# A nanobody against an HxlR-type helix-turn-helix protein

The starting design is a nanobody set against a bacterial HTH hxlR-type domain-containing protein. Its CDR1 and CDR2 loops meet the target's helical surface, while CDR3 rests a hydrophobic tip on the helices and then runs alongside a strand near the target's C-terminus. All structures and effects described here are predictions from models, with no experimental test behind them.

Target sequence: MSTPTRKASATEALSLPEPCPLVEFVTLVSGKWAIPLLYRLIINDGPIRFRELQRAARPITQKELTKQLRLLETRGLVHRTVYPEMPPHVEYEATPVARQLLGSLESIAAWMRTHGRSLHSEKPAAPRRTTGHPPPEKSKA

Starting nanobody: QLQLVESGGGLVQAGGSMRLSCAASRNVRYSAMGWHRQAPGKQRELVAKIRKESTDYADSVKGRFTISRDNTKNTVYLQMNSLKVEDTAVYYCAALNLVLDEEYWGQGTQVTVSS

Computed backbone of the complex, before any changes:
């Protein structure tokens, strides 16, 4: 009878496939919606209801948001809590392990802001979304 | 939707002081917050910005203006001391979330410094 805590020999460990941790991370957060949704949950103070999250993440559809939250929950990045009231309501929040990504996500965003224009050969980076007054300062033609 | 509302502007004599406030409708703790100003006929310029504990100022206001925030009130302040006529402008509060690439602007508040 062997225990799972015993370390395999060095030869056996070297023969096992080991996935790149960064490739695993990319798979974990792939797609248009995963990182924006996860970041919103990380920075929110406490849990958030489905409709409030949907409103913040427009134009995401209800179907897509449901799919994304399920994926994030299955991956251990989001926790779903059901409150048994009438009618019942559901809240979502980032898990403690997901919250540890905050600094990493912000660092990657900063790096992309510095270098992203030079890395995209097909078209310029999308314009920043702007809300409120004043209107964005126009580029001179 | 995040909304920003400025208050505290008005008329002040040169050498005087004034404090602007920017109330946010939601938590802005993780956003970079800033004050910009636009004088008549001029381009809008950054005056001061704050993110977490880090602040930065335009050279023209260093030592005279102080940006601060109160996260419990979702409010950012600009304390303006030793005001000059050249500080006359409409002052705008702005929030920028760098990860989501979203920026939000208030309606602006007029500051007029008379000689």
């Amino acid at each position: 009878m062997s225990t799972p805590t015993r370390k395999a020999s060095a030869t056996e460990a070297l023969s096992l496939p080991e996935p790149c941790p960064l490739v695993e991370f990319v798979t974990l957060v792939s797609g248009k919606w995963a990182i924006p949704l996860l970041y919103r949950l990380i920075i929110n103070d406490g849990p958030i209801r489905f409709r409030e999250l949907q409103r913040a993440a427009r134009p995401i559809t209800q179907k897509e948001l449901t799919k994304q939250l399920r994926l994030l929950e299955t991956r251990g990045l989001v926790h779903r809590t059901v409150y048994p009231e009438m009618p019942p309501h559901v809240e979502y929040e980032a898990t403690p392990v997901a919250r540890q990504l905050l600094g990493s996500l912000e660092s990657i965003a900063a790096w992309m802001r510095t270098h992203g224009r030079s890395l995209h050969s097909e078209k310029p980076a999308a314009p920043r979304r702007t809300t409120g007054h004043p209107p964005p300062e126009k580029s001179k033609a | 939707q995040l909304q920003l509302v400025e208050s505290g502007g008005g008329l002040v004599q040169a050498g005087g002081s004034m404090r602007l406030s920017c109330a946010a409708s939601r938590n802005v703790r993780y956003s970079a917050m800033g004050w910009h100003r636009q004088a008549p006929g001029k381009q809008r310029e950054l005056v001061a910005k704050i993110r977490k504990e880090s602040t930065d100022y335009a050279d023209s206001v260093k030592g005279r203006f102080t940006i601060s925030r109160d996260n419990t009130k979702n409010t950012v302040y600009l304390q303006m001391n030793s005001l000059k006529v050249e500080d006359t402008a409409v002052y705008y509060c702005a929030a920028l979330n760098l990860v989501l690439d979203e920026e939000y602007w208030g309606q602006g508040t007029q500051v007029t410094v008379s000689s």

Residues are numbered sequentially along each chain, not by an antibody scheme. Binder Val99 and Leu100 form the tip, beside target Tyr39, and the acidic stretch that follows faces target Arg40, Arg113 and Arg128. Every mutation is made in the binder, on the baseline, meaning the best design so far.

## Mutant 1

Leu96 to Trp, Leu98 to Gln and Glu102 to Trp all fall in CDR3. Leu96 rests on target Arg128, Leu98 touches target Arg113 and hydrogen-bonds to it through the backbone, and Glu102 forms a salt bridge with target Arg40.

Predicted binding is greatly reduced, and no reliable pose emerges. Added bulk and a lost charge pair are plausible causes, but the mutations cannot be judged separately.

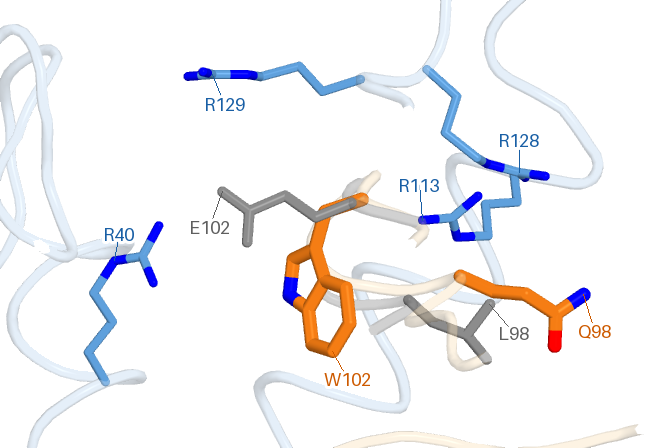
Glu102 to Trp and Leu98 to Gln overlaid on the baseline pose, with old side chains gray, new ones orange, and target Arg40, Arg113, Arg128 and Arg129 blue. Each close-up shows one of several predicted models, with close polar atoms joined by dashes; the description keeps to bonds found in a majority of the models.

## Mutant 2

Asn97 to Thr alters a CDR3 residue that only grazes target Tyr39, Ile43 and Arg113.

The mutant ranks far lower and cannot be placed with confidence. Such light contacts do not explain the loss; a β-branched side chain may disturb the loop in this particular sequence.

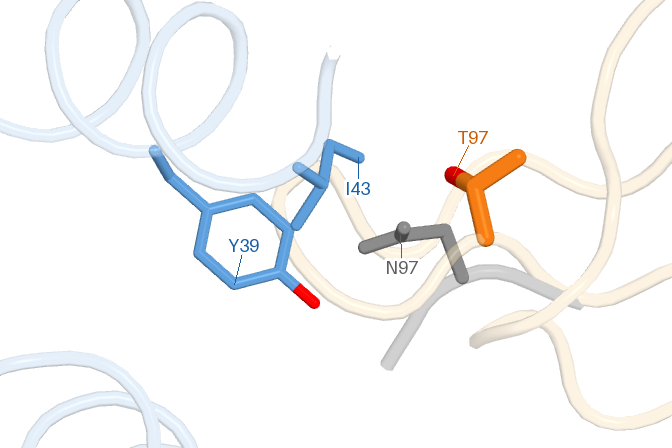
Asn97 to Thr overlaid on the baseline pose, beside target Tyr39 and Ile43.

## Mutant 3

Asp101 to Gly removes a CDR3 side chain that forms salt bridges with target Arg113 and Arg128. The residue's backbone also pairs with that of target Arg129.

The mutation is computed to be unfavorable, and the pose becomes uncertain. Losing the carboxylate between the arginines probably matters, and glycine may also loosen the loop.

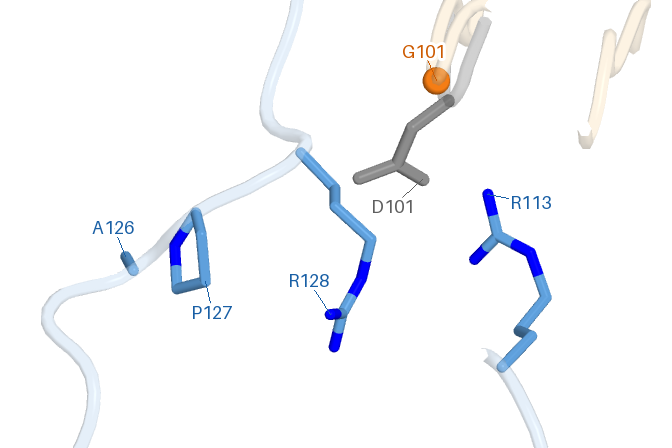
Asp101 to Gly, with target Arg113, Ala126, Pro127 and Arg128.

## Mutant 4

Asp101 to Glu keeps the charge facing target Arg113 and Arg128 and extends its reach by a methylene group.

Predicted binding is reduced, with no dependable pose. Charge alone seems insufficient here, and the shorter aspartate may position it better.

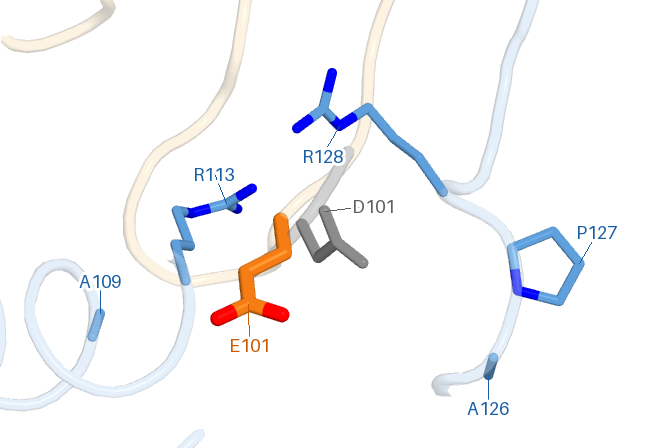
Asp101 to Glu overlaid on the baseline pose, near target Ala109, Arg113 and Arg128.

## Mutant 5

Tyr30 to Leu in CDR1 accompanies Val99 to Arg and Glu102 to Trp in CDR3. Tyr30 lies against target Ile43 and Leu102, Val99 against target Tyr39, Glu106 and Ala109, and Glu102 pairs with target Arg40.

This combination ranks far lower, and its placement is unresolved. Reduced packing, a long cation at the hydrophobic tip and the missing acid could each contribute.

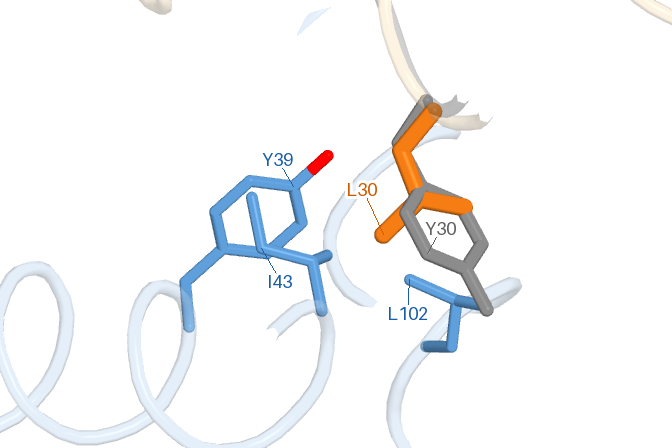
Tyr30 to Leu overlaid on the baseline pose, with target Tyr39, Ile43 and Leu102.

## Mutant 6

Lys52 to Leu replaces a CDR2 residue that forms a salt bridge with target Glu106.

The change is computed to be unfavorable and leaves no trustworthy pose. Leucine cannot supply the charge pair, on which the starting interface may partly depend.

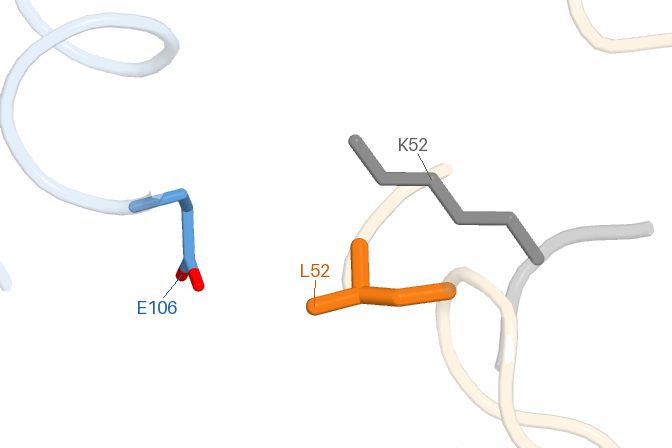
Lys52 to Leu, with target Glu106.

## Mutant 7

Met33 to Val is paired with Glu102 to Asp. Met33, in CDR1, has no persistent contact with the target, while Glu102 bridges to target Arg40.

Predicted binding is improved, and the mutant becomes the baseline. Asp102 keeps the salt bridge, Val33 stays off the interface, and binder Asn27 gains packing on target Asp45 and a hydrogen bond to the backbone of target Ile43. A shorter acid may cost less to immobilize, or valine may reposition CDR1 from within; neither effect is isolated.

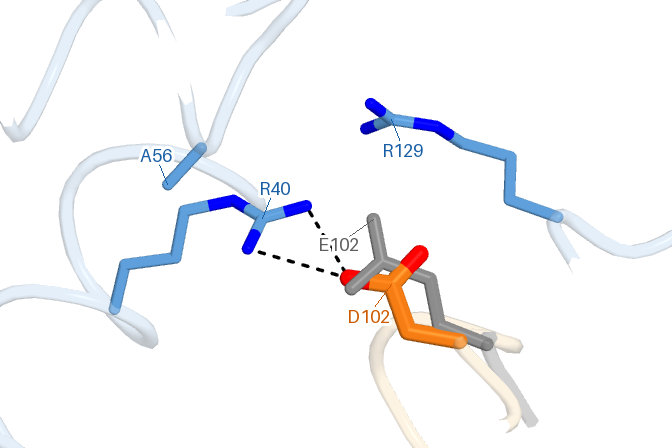
Glu102 to Asp, with target Arg40, Ala56 and Arg129.

## Mutant 8

Ser31 to Tyr is combined with Lys52 to Leu and Asn97 to Thr. In the baseline, Ser31 of CDR1 makes no lasting contact, Lys52 pairs with target Glu106, and Asn97 touches and hydrogen-bonds to target Tyr39.

The mutant ranks higher, and all three mutations are carried forward. Tyr31 and Thr97 both lie against target Ile43, Thr97 still meets target Tyr39, and Leu52 gives up the salt bridge. Among other shifts, the backbone of binder Leu98 gains a hydrogen bond to target Tyr39.

Leu52 and Thr97 are each unfavorable alone in the starting design, so context appears to matter. Fuller burial of target Ile43 may offset their cost, although the inherited Val33 and Asp102 could also play a part.

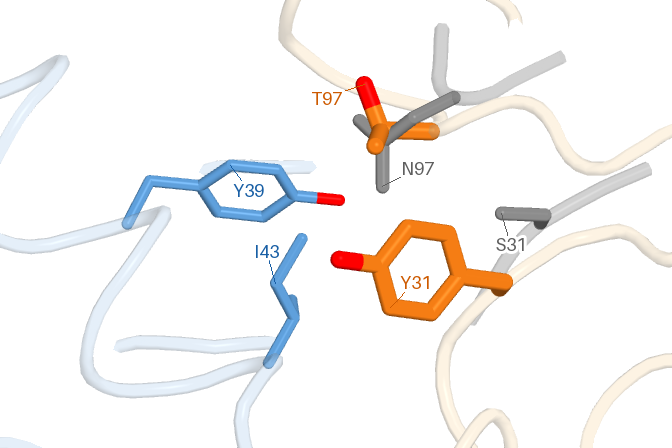
Asn97 to Thr and Ser31 to Tyr, with target Tyr39 and Ile43.

## Mutant 9

Asn27 to Val replaces a CDR1 amide that sits against target Asp45 and hydrogen-bonds to it.

Predicted binding is essentially unchanged, and the baseline stands. Valine merely brushes target Asn44 and Asp45, suggesting that the hydrogen bond offers little over bonding to water.

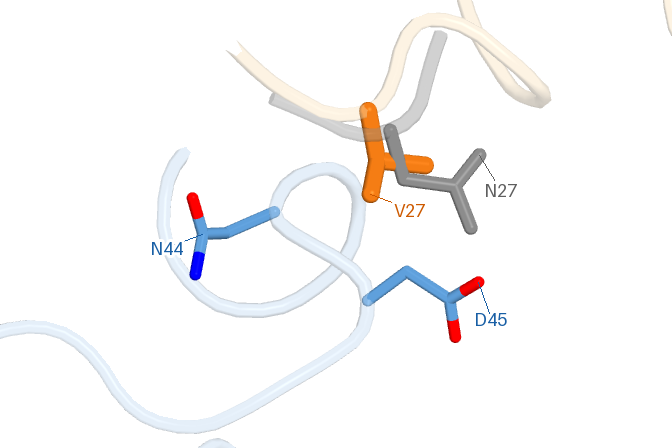
Asn27 to Val, with target Asn44 and Asp45.

## Mutant 10

Glu103 to Arg reverses a charge in CDR3. The glutamate lies along target Arg128 in a salt bridge, and its backbone pairs with target Arg129 and Thr131.

The reversal is computed to be unfavorable. Arg103 only skims target Thr130 and Thr131, and binder Leu100 and Asp101 lose their bonds to target Arg113. Repulsion from the basic strand probably unsettles the neighboring loop too.

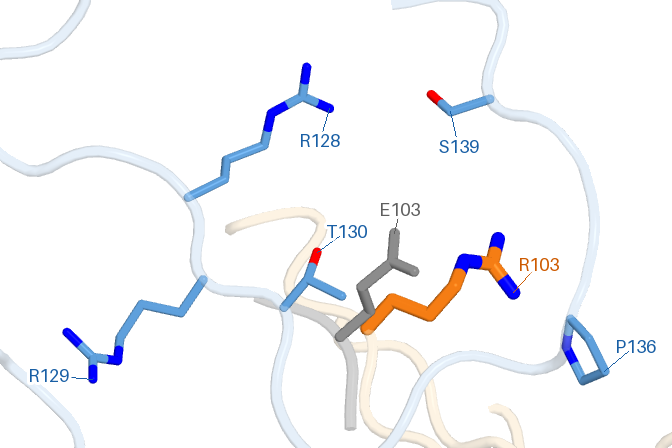
Glu103 to Arg, with target Arg128, Arg129 and Thr130.

## Mutant 11

Tyr30 to Phe comes with Glu103 to Asn. Tyr30 contacts target Ile43, Asp45 and Leu102, while Glu103 holds target Arg128 and the adjoining backbone.

The pair ranks lower. Phe30 keeps the hydrophobic contacts but loses target Asp45, and Asn103 retains only the backbone bond to target Thr131. The weakened strand pairing is a likely cause, though the missing hydroxyl may share responsibility.

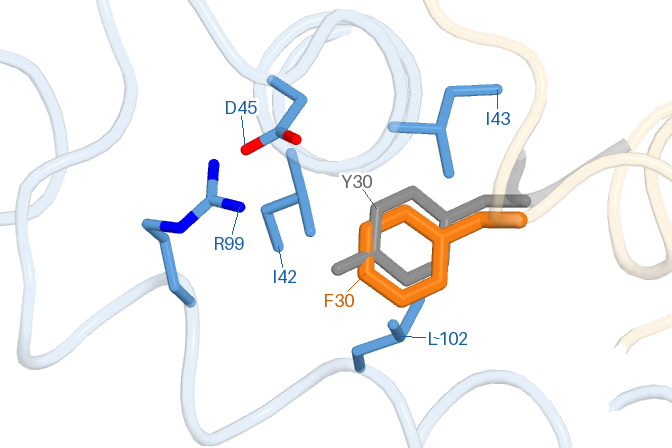
Tyr30 to Phe, with target Ile42, Ile43, Asp45 and Leu102.

## Mutant 12

Leu98 to Pro, Leu100 to Tyr and Glu103 to Tyr span CDR3. Leu98 touches target Glu106, and its backbone bonds to target Tyr39 and Arg113. Leu100 nestles among target Pro36, Tyr39 and Arg40, and Glu103 pairs with the target strand.

Predicted binding is sharply reduced, and no convincing pose is found. Proline may distort the backbone, Tyr100 may crowd the helix, and Tyr103 lacks a charge to offer target Arg128.

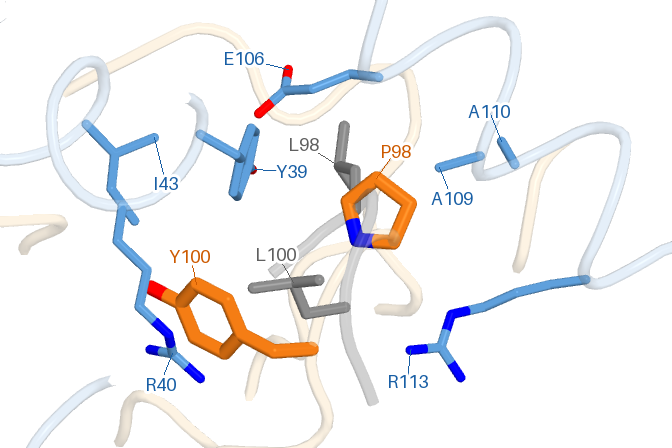
Leu100 to Tyr and Leu98 to Pro, with target Tyr39, Arg40, Glu106 and Arg113.

## Mutant 13

Tyr30 to Phe joins two reversions, Tyr31 to Ser and Asp102 to Glu. Both tyrosines cover target Ile43, Tyr30 also meets target Asp45 and Leu102, and Asp102 bridges target Arg40 and Arg129.

The set is computed to be strongly unfavorable, with no settled pose. One reading is that Leu52 and Thr97 need support from Tyr31 or Asp102, but the phenylalanine prevents a clean attribution.

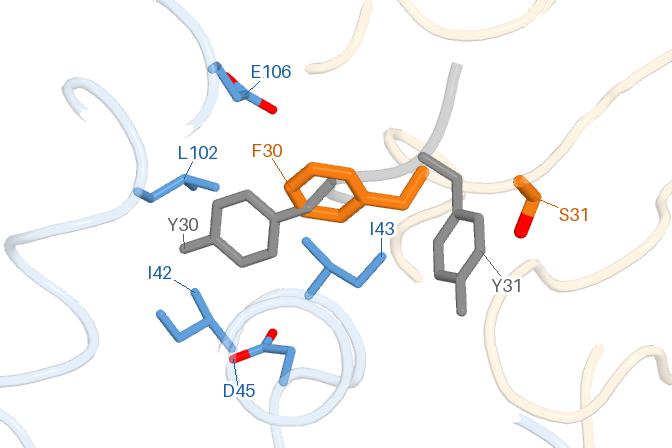
Tyr30 to Phe and Tyr31 to Ser, with target Ile43, Asp45 and Leu102.

## Mutant 14

Asn27 to Arg puts a positive charge where the amide touches and hydrogen-bonds to target Asp45.

The mutant ranks higher and becomes the baseline. Arg27 lies against target Asp45 and hydrogen-bonds to its backbone, while binder Arg44, in the framework, gains contact with target Pro135. No salt bridge from Arg27 appears, so its reach and a general attraction to the acidic patch may explain the gain.

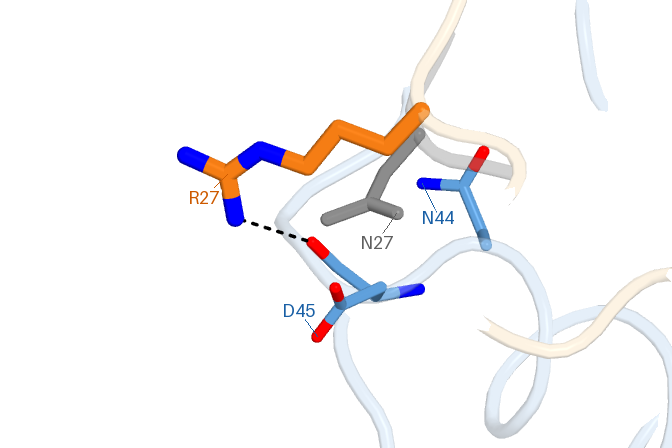
Asn27 to Arg, with target Asn44 and Asp45.

## Mutant 15

Asp101 to Ala trims a residue that forms a salt bridge with target Arg113 and a backbone bond with target Arg129.

Predicted binding is reduced. Alanine rests on target Arg128 but makes neither bond, and binder Asp102 loses its bridge to target Arg129. Together with the glycine and glutamate results, this suggests a need for both the charge and the length of aspartate.

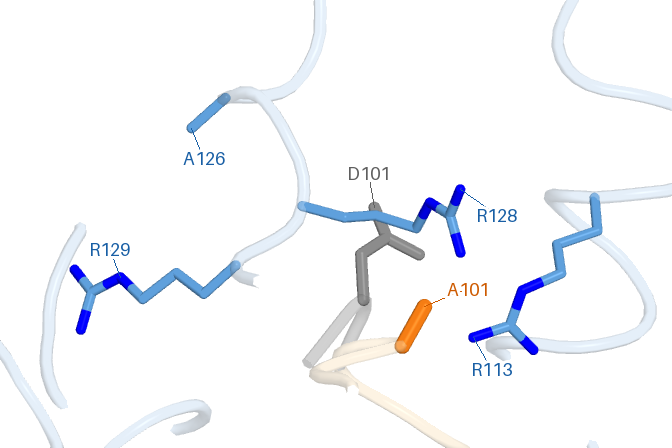
Asp101 to Ala, with target Arg113, Arg128 and Arg129.

## Mutant 16

Arg26 to His changes a CDR1 residue that hydrogen-bonds to target Asn44 and forms a salt bridge with target Glu52.

With predicted binding about unchanged, the baseline keeps arginine. Histidine hydrogen-bonds to target Glu52, which may be enough at this position, and binder Asp101 loses its backbone bond to target Arg129.

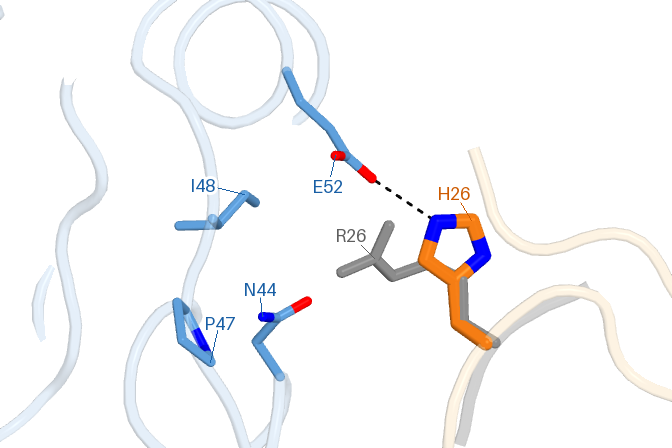
Arg26 to His, with target Asn44, Pro47, Ile48 and Glu52.

## Mutant 17

Ala32 to Val enlarges a CDR1 residue that has no sustained contact with the target.

The mutation is computed to be favorable and enters the baseline. Val32 likewise stays off the interface. Binder Arg29 gains a salt bridge to target Asp45 and binder Gln1 reaches target Arg55, while binder Val99 loses touch with target Leu105. The benefit is presumably indirect, perhaps through the shape of CDR1.

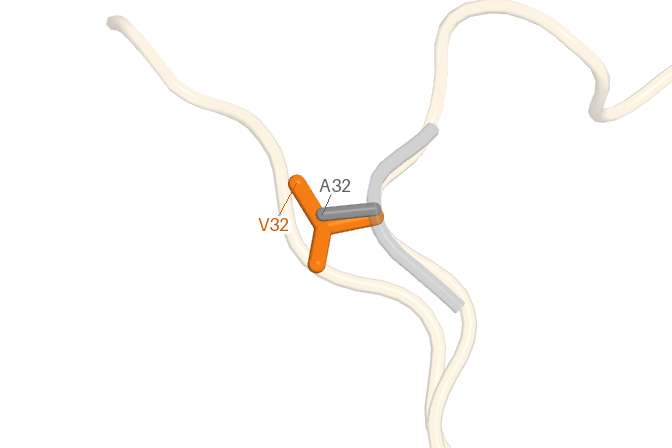
Ala32 to Val, with no target residue near enough to be drawn.

## Mutant 18

Arg29 to Lys is combined with Glu103 to Leu. Arg29 forms a salt bridge with target Asp45, and Glu103 forms one with target Arg128 while pairing with the strand.

This mutant ranks lower. Lys29 scarcely reaches target Asp45, and Leu103 preserves the packing and backbone bonds without the charge pair. Binder Leu98 also loses its bond to target Tyr39. Either missing salt bridge could account for the decline.

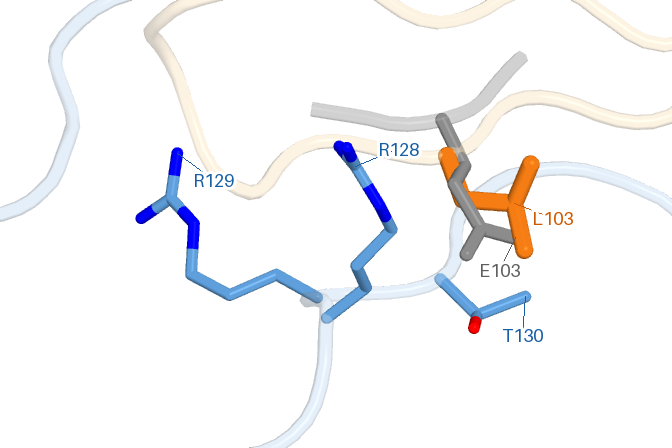
Glu103 to Leu, with target Arg128, Arg129 and Thr130.

## The final design

The best design is mutant 17, which ranks far higher than the start and has a confidently predicted interface. It carries Asn27 to Arg, Ser31 to Tyr, Ala32 to Val, Met33 to Val, Lys52 to Leu, Asn97 to Thr and Glu102 to Asp.

Final nanobody: QLQLVESGGGLVQAGGSMRLSCAASRRVRYYVVGWHRQAPGKQRELVAKIRLESTDYADSVKGRFTISRDNTKNTVYLQMNSLKVEDTAVYYCAALTLVLDDEYWGQGTQVTVSS

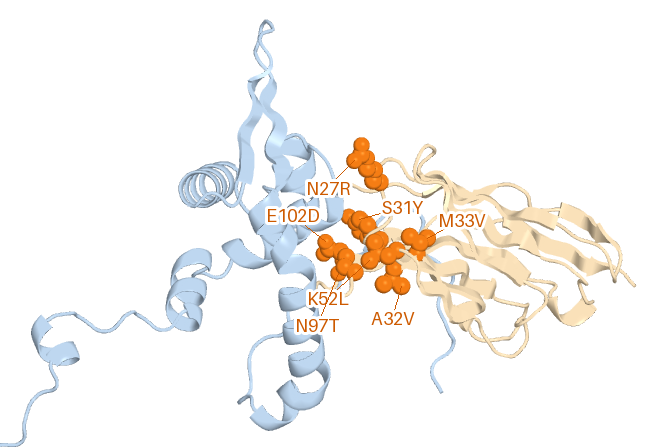
The final complex, with the target pale blue, the binder pale orange, and side chains that differ from the start as orange spheres.

## What this target wants from a binder

The predictions favor a hydrophobic center around target Tyr39 and Ile43. The binder covers it with aromatic Tyr30 and Tyr31, compact Thr97, and aliphatic Val99 and Leu100. Valines at binder positions 32 and 33 may help indirectly, though only the first is assessed alone.

Around this center, the predictions favor complementary charges. Binder Asp101, Asp102 and Glu103 answer target Arg40, Arg113, Arg128 and Arg129, while the backbones of binder Glu103 and Trp105 pair with the target strand. Binder arginines at 26, 27 and 29 face target Asp45 and Glu52, and binder Arg51 pairs with target Glu106. Positions 26 and 27 tolerate some variation.

The predictions argue against lengthening or neutralizing binder Asp101 and against giving up the acid at 103. They also disfavor bulky, charged or proline replacements at the CDR3 tip, although that evidence comes only from combined mutations. Binder Leu52 and Thr97 are best not transferred on their own, since they rank well only in company with other changes.